# Reshaping an antibody Fv against SdhE

SdhE is a small assembly factor that promotes attachment of FAD to succinate dehydrogenase. The site addressed here was mostly helical, with hydrophobic side chains beside an arginine-bearing loop.

Target: MVEQTELNRLFWHSRRGMLELDVLLVPFTQEVYPTLNETDRELYVRLLSCEDQDMFGWFMERTESEDPELQRMVRIILDRVQPK

Starting Fv: VH: QVQLVQSGAEVKKPGASVKVSCKASGYTFNFRIVNWMRQAPGQGLEWMGWIMRAINLAKYADKFQGRVTFTLDTSISTAYMELSRLRSDDTAVYYCARFDPSLDGRSYWGQGTLVTVSS VL: DVVMTQSPLSLPVTLGQPASISCRSSQSLLYSNGNTQLHWYLQKPGQSPQLLIYKASNRASGVPDRFSGSGSGTDFTLKISRVEAEDVGVYYCMQNFEFSTTFGQGTKLEIK

In silico complex, binder last:
Amino acid sequence: MVEQTELNRLFWHSRRGMLELDVLLVPFTQEVYPTLNETDRELYVRLLSCEDQDMFGWFMERTESEDPELQRMVRIILDRVQPK
Amino acid sequence: QVQLVQSGAEVKKPGASVKVSCKASGYTFNFRIVNWMRQAPGQGLEWMGWIMRAINLAKYADKFQGRVTFTLDTSISTAYMELSRLRSDDTAVYYCARFDPSLDGRSYWGQGTLVTVSS
Amino acid sequence: DVVMTQSPLSLPVTLGQPASISCRSSQSLLYSNGNTQLHWYLQKPGQSPQLLIYKASNRASGVPDRFSGSGSGTDFTLKISRVEAEDVGVYYCMQNFEFSTTFGQGTKLEIK
């Protein structure tokens, strides 16, 4: 179970004040993060430490992270929300 | 260089619908939120809502819920706002905008589209 | 809904003098990370609005340093240190807290 203090801190980091990112990250933090295993939780925390410009490029699928694990997390987030 | 160019002025009768277009130049903007606002003559700005086509999500201000629909055609980088069951108090200049300045310190607005609703 | 209240609504100013515009929100616009979702726009006569200040205090690209923003929580101020003729227009504060947007009523700045 994720501690409330950890979840509050992560919610902090997921609120970027850029709506394009916030609509992806905030719901993911609230709804998915608590259900992730420890490896993927650590990976998501690492994703949130990235610059907004980099993440925006990855979510737009204009660029990819050089780190295959970060790119895997980007795909997980996008797969949740993209239309099929 | 981002530029938003809107369709021309429209004159409509009460009860009709209007569809305003907003074309973005620049090939990287299909993952952006497009906001819609209006401004009645002599009045302030009023937010109508936004659309993010990349994740098939839109939010409408309560006042317009049920009368307005936002769409976006990514193949031609063009957003649309359609307002139905027009009334005389819908007479306004309608704007599209990309608000967020996080990446380049800039916010972009279309030039505005005057929609006049009169009998 | 978040209500944004500006004062004054009309602001005649002598060229070269300072100007100050207030904006108050009906609830805090502060995120726990320190971001404040309050922005200032200028609409010059016959033009679309243009961004001046974002997140309470950051100048948008190309905005002269005579414009500054301050405040946090619910009370915000836009200041112009020396008003120029090109500053004429209507100033709006705008909030976009929690995925929605509200504008203040506008403050019309005129040269007297």
């Amino acid at each position: 179970m994720v501690e409330q203090t950890e979840l509050n801190r992560l919610f902090w980091h997921s609120r970027r004040g850029m709506l394009e990112l916030d609509v992806l990250l905030v719901p993911f933090t609230q709804e998915v993060y608590p259900t992730l295993n420890e490896t993927d939780r650590e990976l998501y925390v690492r994703l949130l430490s990235c610059e907004d410009q980099d993440m925006f490029g990855w979510f737009m699928e204009r660029t990819e992270s050089e780190d295959p694990e970060l790119q895997r997390m980007v795909r997980i987030i996008l797969d949740r929300v993209q239309p099929k | 260089q981002v530029q938003l160019v809107q369709s021309g002025a429209e004159v409509k009768k009460p009860g009709a619908s209007v569809k305003v277009s907003c074309k973005a130049s620049g090939y990287t903007f299909n993952f952006r939120i497009v906001n819609w606002m209006r401004q009645a003559p002599g009045q302030g700005l009023e937010w109508m809502g936004w659309i993010m086509r990349a994740i098939n999500l839109a939010k409408y201000a309560d006042k317009f819920q049920g009368r307005v629909t936002f769409t976006l055609d990514t193949s031609i980088s063009t957003a649309y706002m359609e307002l139905s069951r027009l009334r005389s108090d819908d007479t306004a200049v309608y704007y599209c905008a990309r608000f967020d300045p996080s990446l380049d310190g800039r916010s972009y607005w279309g030039q505005g589209t005057l929609v006049t609703v009169s009998s | 809904d978040v209500v944004m209240t500006q004062s004054p609504l009309s602001l005649p100013v002598t060229l070269g003098q300072p100007a100050s515009i207030s904006c108050r929100s009906s609830q805090s616009l502060l995120y726990s990370n320190g971001n404040t979702q309050l922005h200032w726009y200028l609409q010059k006569p016959g033009q679309s609005p243009q961004l001046l200040i974002y997140k309470a205090s950051n100048r948008a690209s190309g905005v002269p340093d005579r414009f500054s923003g301050s405040g946090s929580g619910t009370d915000f101020t836009l200041k112009i240190s020396r008003v120029e003729a090109e500053d004429v227009g209507v100033y709006y504060c705008m909030q976009n807290f929690e995925f929605s947007t509200t504008f203040g009523q506008g403050t019309k700045l005129e040269i007297k």

All structures were predicted and all outcomes came from comparing computed interfaces, so nothing was measured. Numbering is sequential along each chain; antibody residues carry VH or VL, and unprefixed residues belong to SdhE. Each variant was made from the best design so far, the incumbent.

## 1. VH S102W/VL K55Y

VH S102 in CDR-H3 grazed M18, and VL K55 in CDR-L2 brushed R16 and G17. The mutant was predicted to bind less avidly than the starting Fv. It could not be placed reliably; perhaps these peripheral positions lacked room for aromatic rings.

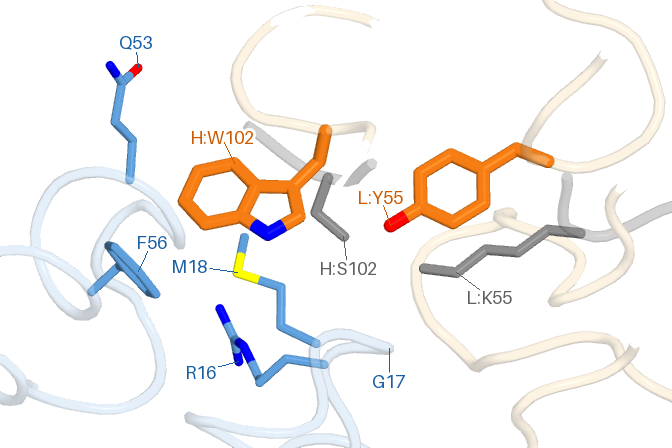
VH S102W/VL K55Y near R16, G17 and M18, with old side chains gray, new ones orange and target residues blue. Dashes in these pictures mark polar contacts in a single prediction; the text counts only contacts that most of the models share.

## 2. VH R32F/VL S32K

VH R32 in CDR-H1 lay against F56 and formed a salt bridge with E20, while VL S32 in CDR-L1 touched W12. The predicted consequence was impaired binding. The pose was uncertain, leaving no contacts to explain why.

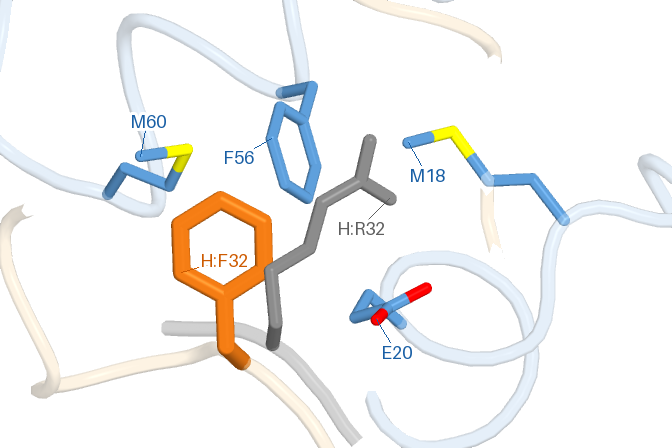
VH R32F beside E20, F56 and M60.

## 3. VH D100Y/VL E98W

VH D100 touched M18 near the like-charged E20, and VL E98 in CDR-L3 paired with R15. With both made aromatic, modelled binding was far looser. No dependable pose emerged, but added bulk or the missing salt bridge may have outweighed any relief of repulsion.

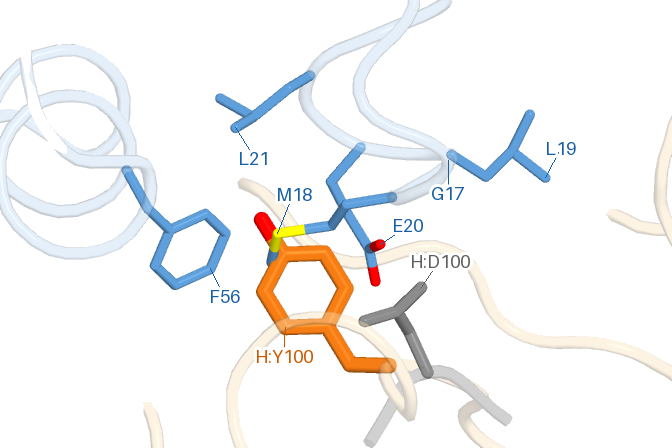
VH D100Y laid onto the incumbent's pose, near M18 and E20.

## 4. VH I33V/VL E98Q

VH I33 rested against L19 and E20, its backbone hydrogen-bonded to the latter; VL E98 countered R15's charge. Predicted binding went down sharply, and the pose became uncertain. Although conservative, these substitutions removed a methyl group and a charge, either of which could have mattered.

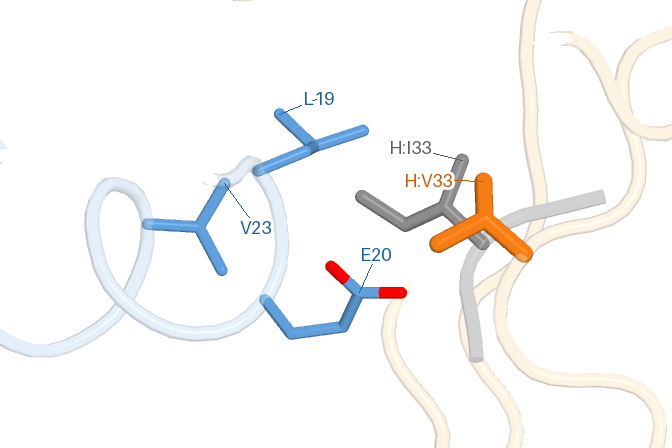
VH I33V beside L19, E20 and V23.

## 5. VH I33Y/VL F99I

VH I33 shared L19 with VL F99, whose ring also covered D22 and V23. This mutant was expected to bind far less avidly than the incumbent. Without a trustworthy pose, I could only suspect a disturbed hydrophobic fit around L19.

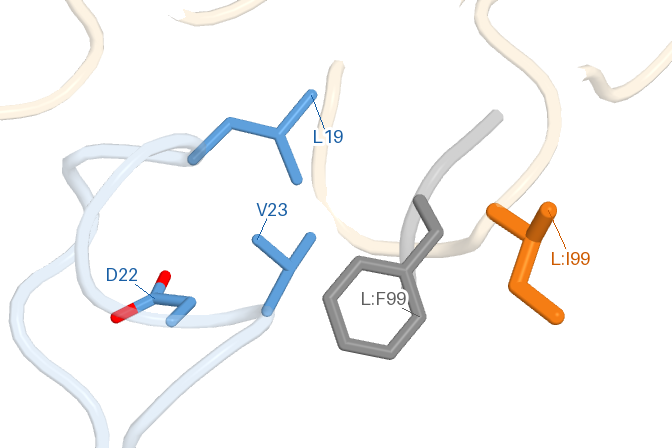
VL F99I laid onto the incumbent's pose, near L19, D22 and V23.

## 6. VH I33R/VL S32D

Charges replaced VH I33, against L19 and E20, and VL S32, against W12. Severe impairment followed in the prediction, with no reliable placement. Burying arginine beside L19 may have cost more than pairing with E20 could repay, though the aspartate might also have contributed.

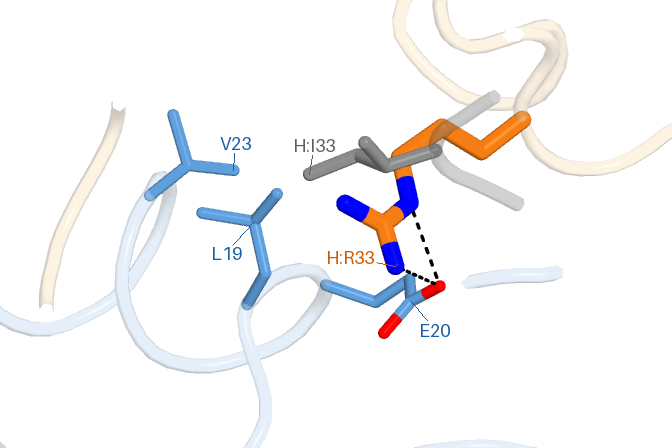
VH I33R near L19, E20 and V23.

## 7. VH R32E/VL F97Y

VH R32 contacted E20 and F56, whereas VL F97 only skimmed R15. With both substituted, computed binding held about steady, and the incumbent stayed. VH E32 sat near the like-charged E20 but formed a salt bridge with R62, possibly in compensation; VL Y97 made no lasting contact. The original bridge to E20 seemed replaceable.

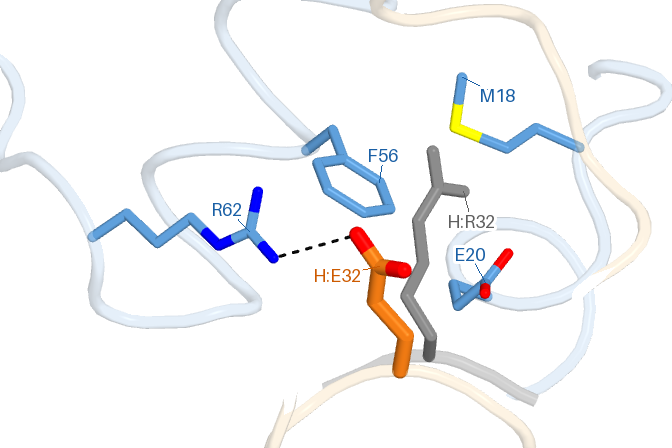
VH R32E with E20, F56 and R62.

## 8. VH F31Y/VL N35S

VH F31 nestled among L24, F56, F59 and M60, and VL N35 hydrogen-bonded to the R16 backbone. Predicted binding fell, and the pose was unresolved. A hydroxyl may have been unwelcome in that greasy patch, or serine too short to reach the backbone.

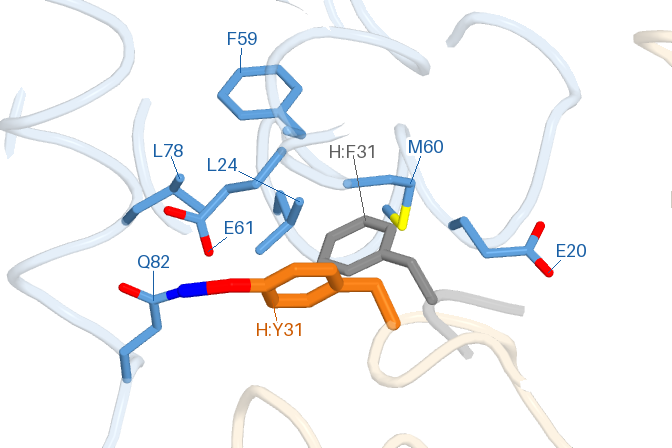
VH F31Y near L24, F59 and M60.

## 9. VH M52F/VH A54L

In CDR-H2, VH M52 lay against E20 and V23, while VH A54 scarcely reached Q82 and P83. The mutant was predicted to bind more avidly and became the incumbent. VH F52 kept the methionine's partners, and VH L54 engaged L24, M60 and Q82, although VH F31 lost L24 and F59. Leucine probably covered hydrophobic surface beyond alanine's reach, but the two substitutions were not tested separately.

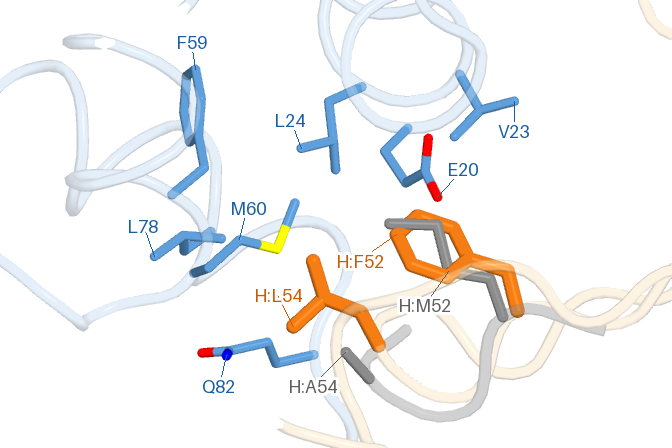
VH M52F/VH A54L with V23, L24, M60 and Q82.

## 10. VH R32Q/VL S32R

VH R32 still touched F56 and paired with E20; VL S32 contacted W12 and hydrogen-bonded to its backbone. The computed result was enhanced binding, and both substitutions were carried forward. VH Q32 settled against M60, VL R32 lay along W12, and VH F52 reached L24, while VH I33 lost its hydrogen bond to E20. Better packing may have outweighed the lost polar interactions.

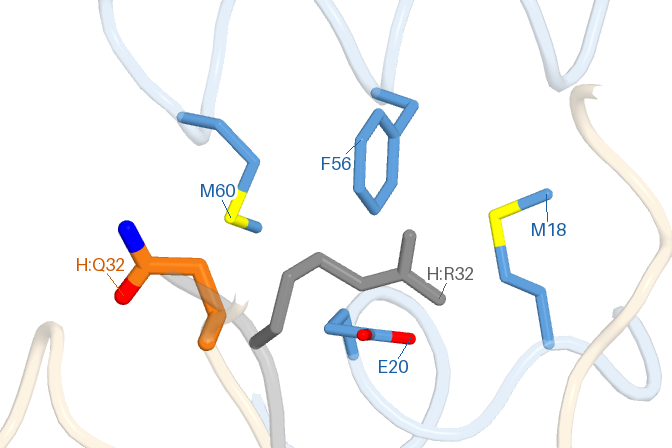
VH R32Q near E20, F56 and M60.

## 11. VH W50I/VL F97W

VH W50 covered L19 and V23, and VL F97 lightly touched R15. These substitutions gave far looser modelled binding and no credible pose. Isoleucine probably could not replace the broad indole face, though the enlarged VL ring may also have interfered.

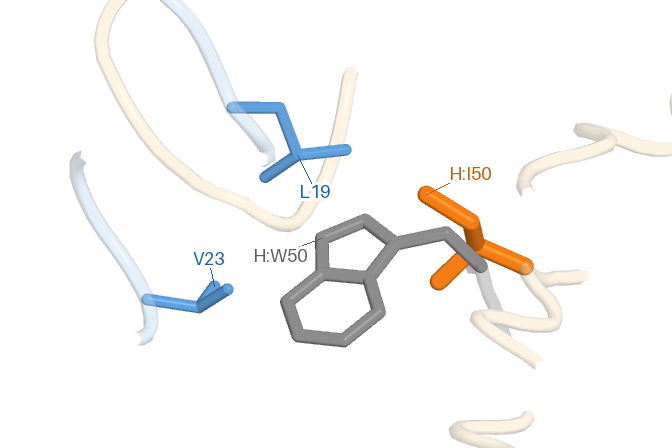
VH W50I beside L19 and V23.

## 12. VH F29D/VH L103M

VH F29 held R62 through packing and a backbone hydrogen bond, and VH L103 touched M18 and F56. Predicted binding went up, making this the incumbent. Neither new side chain kept a steady target contact, but VH N30 gained a hydrogen bond to R62. CDR-H1 may have adjusted, although the contacts explained the gain poorly.

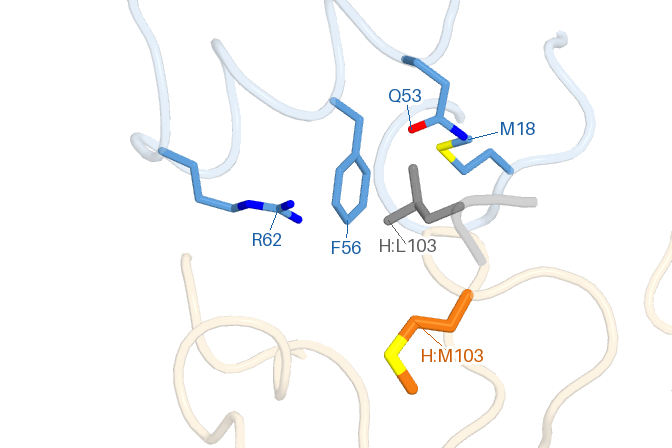
VH L103M near M18, Q53 and F56.

## 13. VH I55T/VL F97N

VH I55 spanned L24 and V81, and VL F97 now leaned on R15. The mutant was expected to bind less avidly. VH T55 retained only V81; VL N97 hydrogen-bonded to R15, but VL N33 lost its bond to the R16 backbone. The new polar contact apparently did not repay those losses.

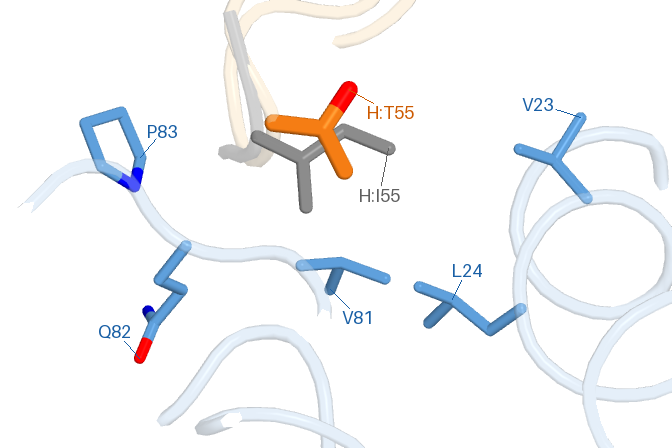
VH I55T with V23, L24 and V81.

## 14. VH L54G/VL F99D

VH L54 contacted M60, while VL F99 covered L19, D22, V23 and V26. A large impairment of predicted binding followed. VH G54 merely grazed Q82 and P83, VL D99 hardly met L19, and VH F52 lost L24. A new salt bridge from VH D29 to R62 and a backbone hydrogen bond from VH S102 to Q53 seemingly could not replace the hydrophobic burial.

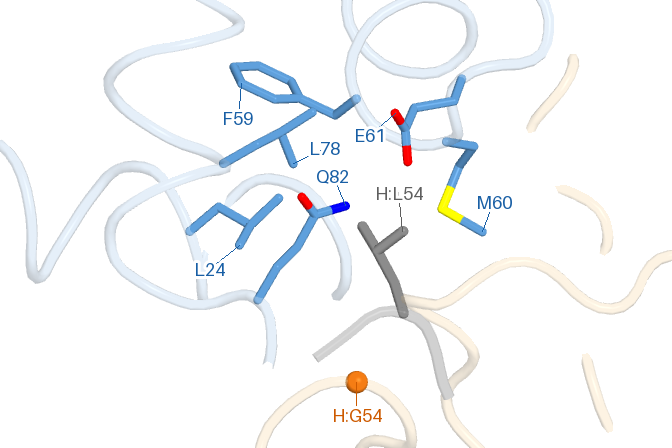
VH L54G near L24, M60 and Q82.

## 15. VH L54A/VL F97L

Smaller hydrophobes replaced VH L54, on M60, and VL F97, on R15. Modelled binding became much looser. Both new side chains made only glancing contact, the hydrogen bonds from VH N30 to R62 and VL N33 to R16 disappeared, and VL R32 approached the like-charged R16. Poorer filling may have unsettled the neighbouring loops.

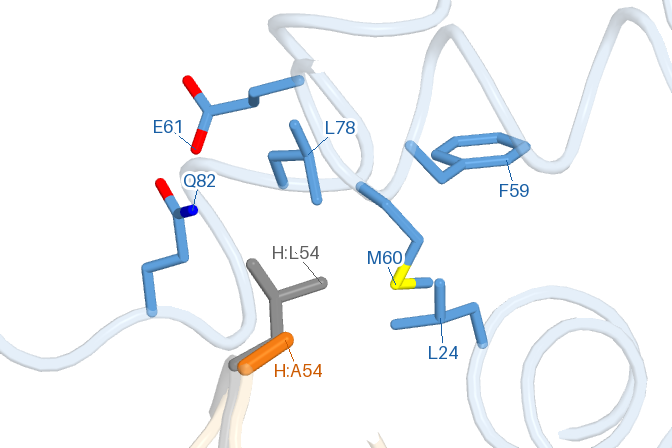
VH L54A beside L24, M60 and Q82.

## 16. VH F52M/VH I55V

VH F52 contacted E20, V23, L24 and M60, and VH I55 bridged L24 and V81. Predicted binding dropped steeply. VH M52 kept only E20 and V23, and VH V55 only V81. Both had let go of L24, suggesting that coverage of this leucine mattered.

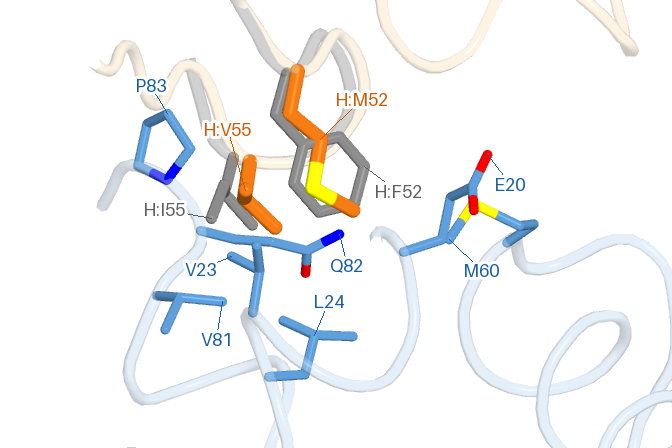
VH F52M/VH I55V with V23, L24, M60 and V81.

## The final design and what SdhE asked of it

Variant 12 was the best overall, with a confidently modelled interface and far better predicted binding than the start. It carried VH F29D/R32Q/M52F/A54L/L103M and VL S32R.

Final Fv: VH: QVQLVQSGAEVKKPGASVKVSCKASGYTDNFQIVNWMRQAPGQGLEWMGWIFRLINLAKYADKFQGRVTFTLDTSISTAYMELSRLRSDDTAVYYCARFDPSMDGRSYWGQGTLVTVSS VL: DVVMTQSPLSLPVTLGQPASISCRSSQSLLYRNGNTQLHWYLQKPGQSPQLLIYKASNRASGVPDRFSGSGSGTDFTLKISRVEAEDVGVYYCMQNFEFSTTFGQGTKLEIK

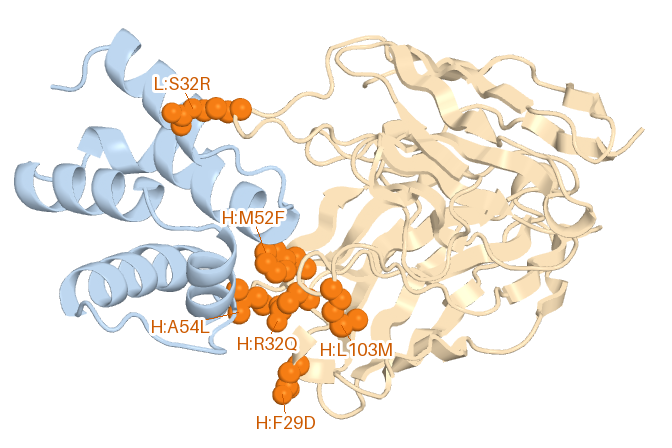
The final complex, with SdhE pale blue, the Fv pale orange and side chains differing from the start as orange spheres.

The predictions favored broad hydrophobic coverage of the helices: aromatics at VH 50 and VL 99 over L19 and V23, isoleucine at VH 33 beside L19, and phenylalanine, leucine and isoleucine at VH 52, 54 and 55 across L24, M60 and V81. Along the R15 to G17 loop, they favored rings at VL 31 and VL 97, with the amides of VL N33 and VL Q37 hydrogen-bonding to the target backbone. At the edges, the preferred design placed VH N30 by R62, VH Q32 on M60, and VL R32 against W12 with a hydrogen bond to H13. It needed no salt bridge to E20.

The predictions disfavored variants that shrank the central hydrophobes or made them polar, replaced VH I33 or VL E98, or put large aromatics at VH 100 or VH 102. Because substitutions always came in pairs, each single-position preference remained an inference.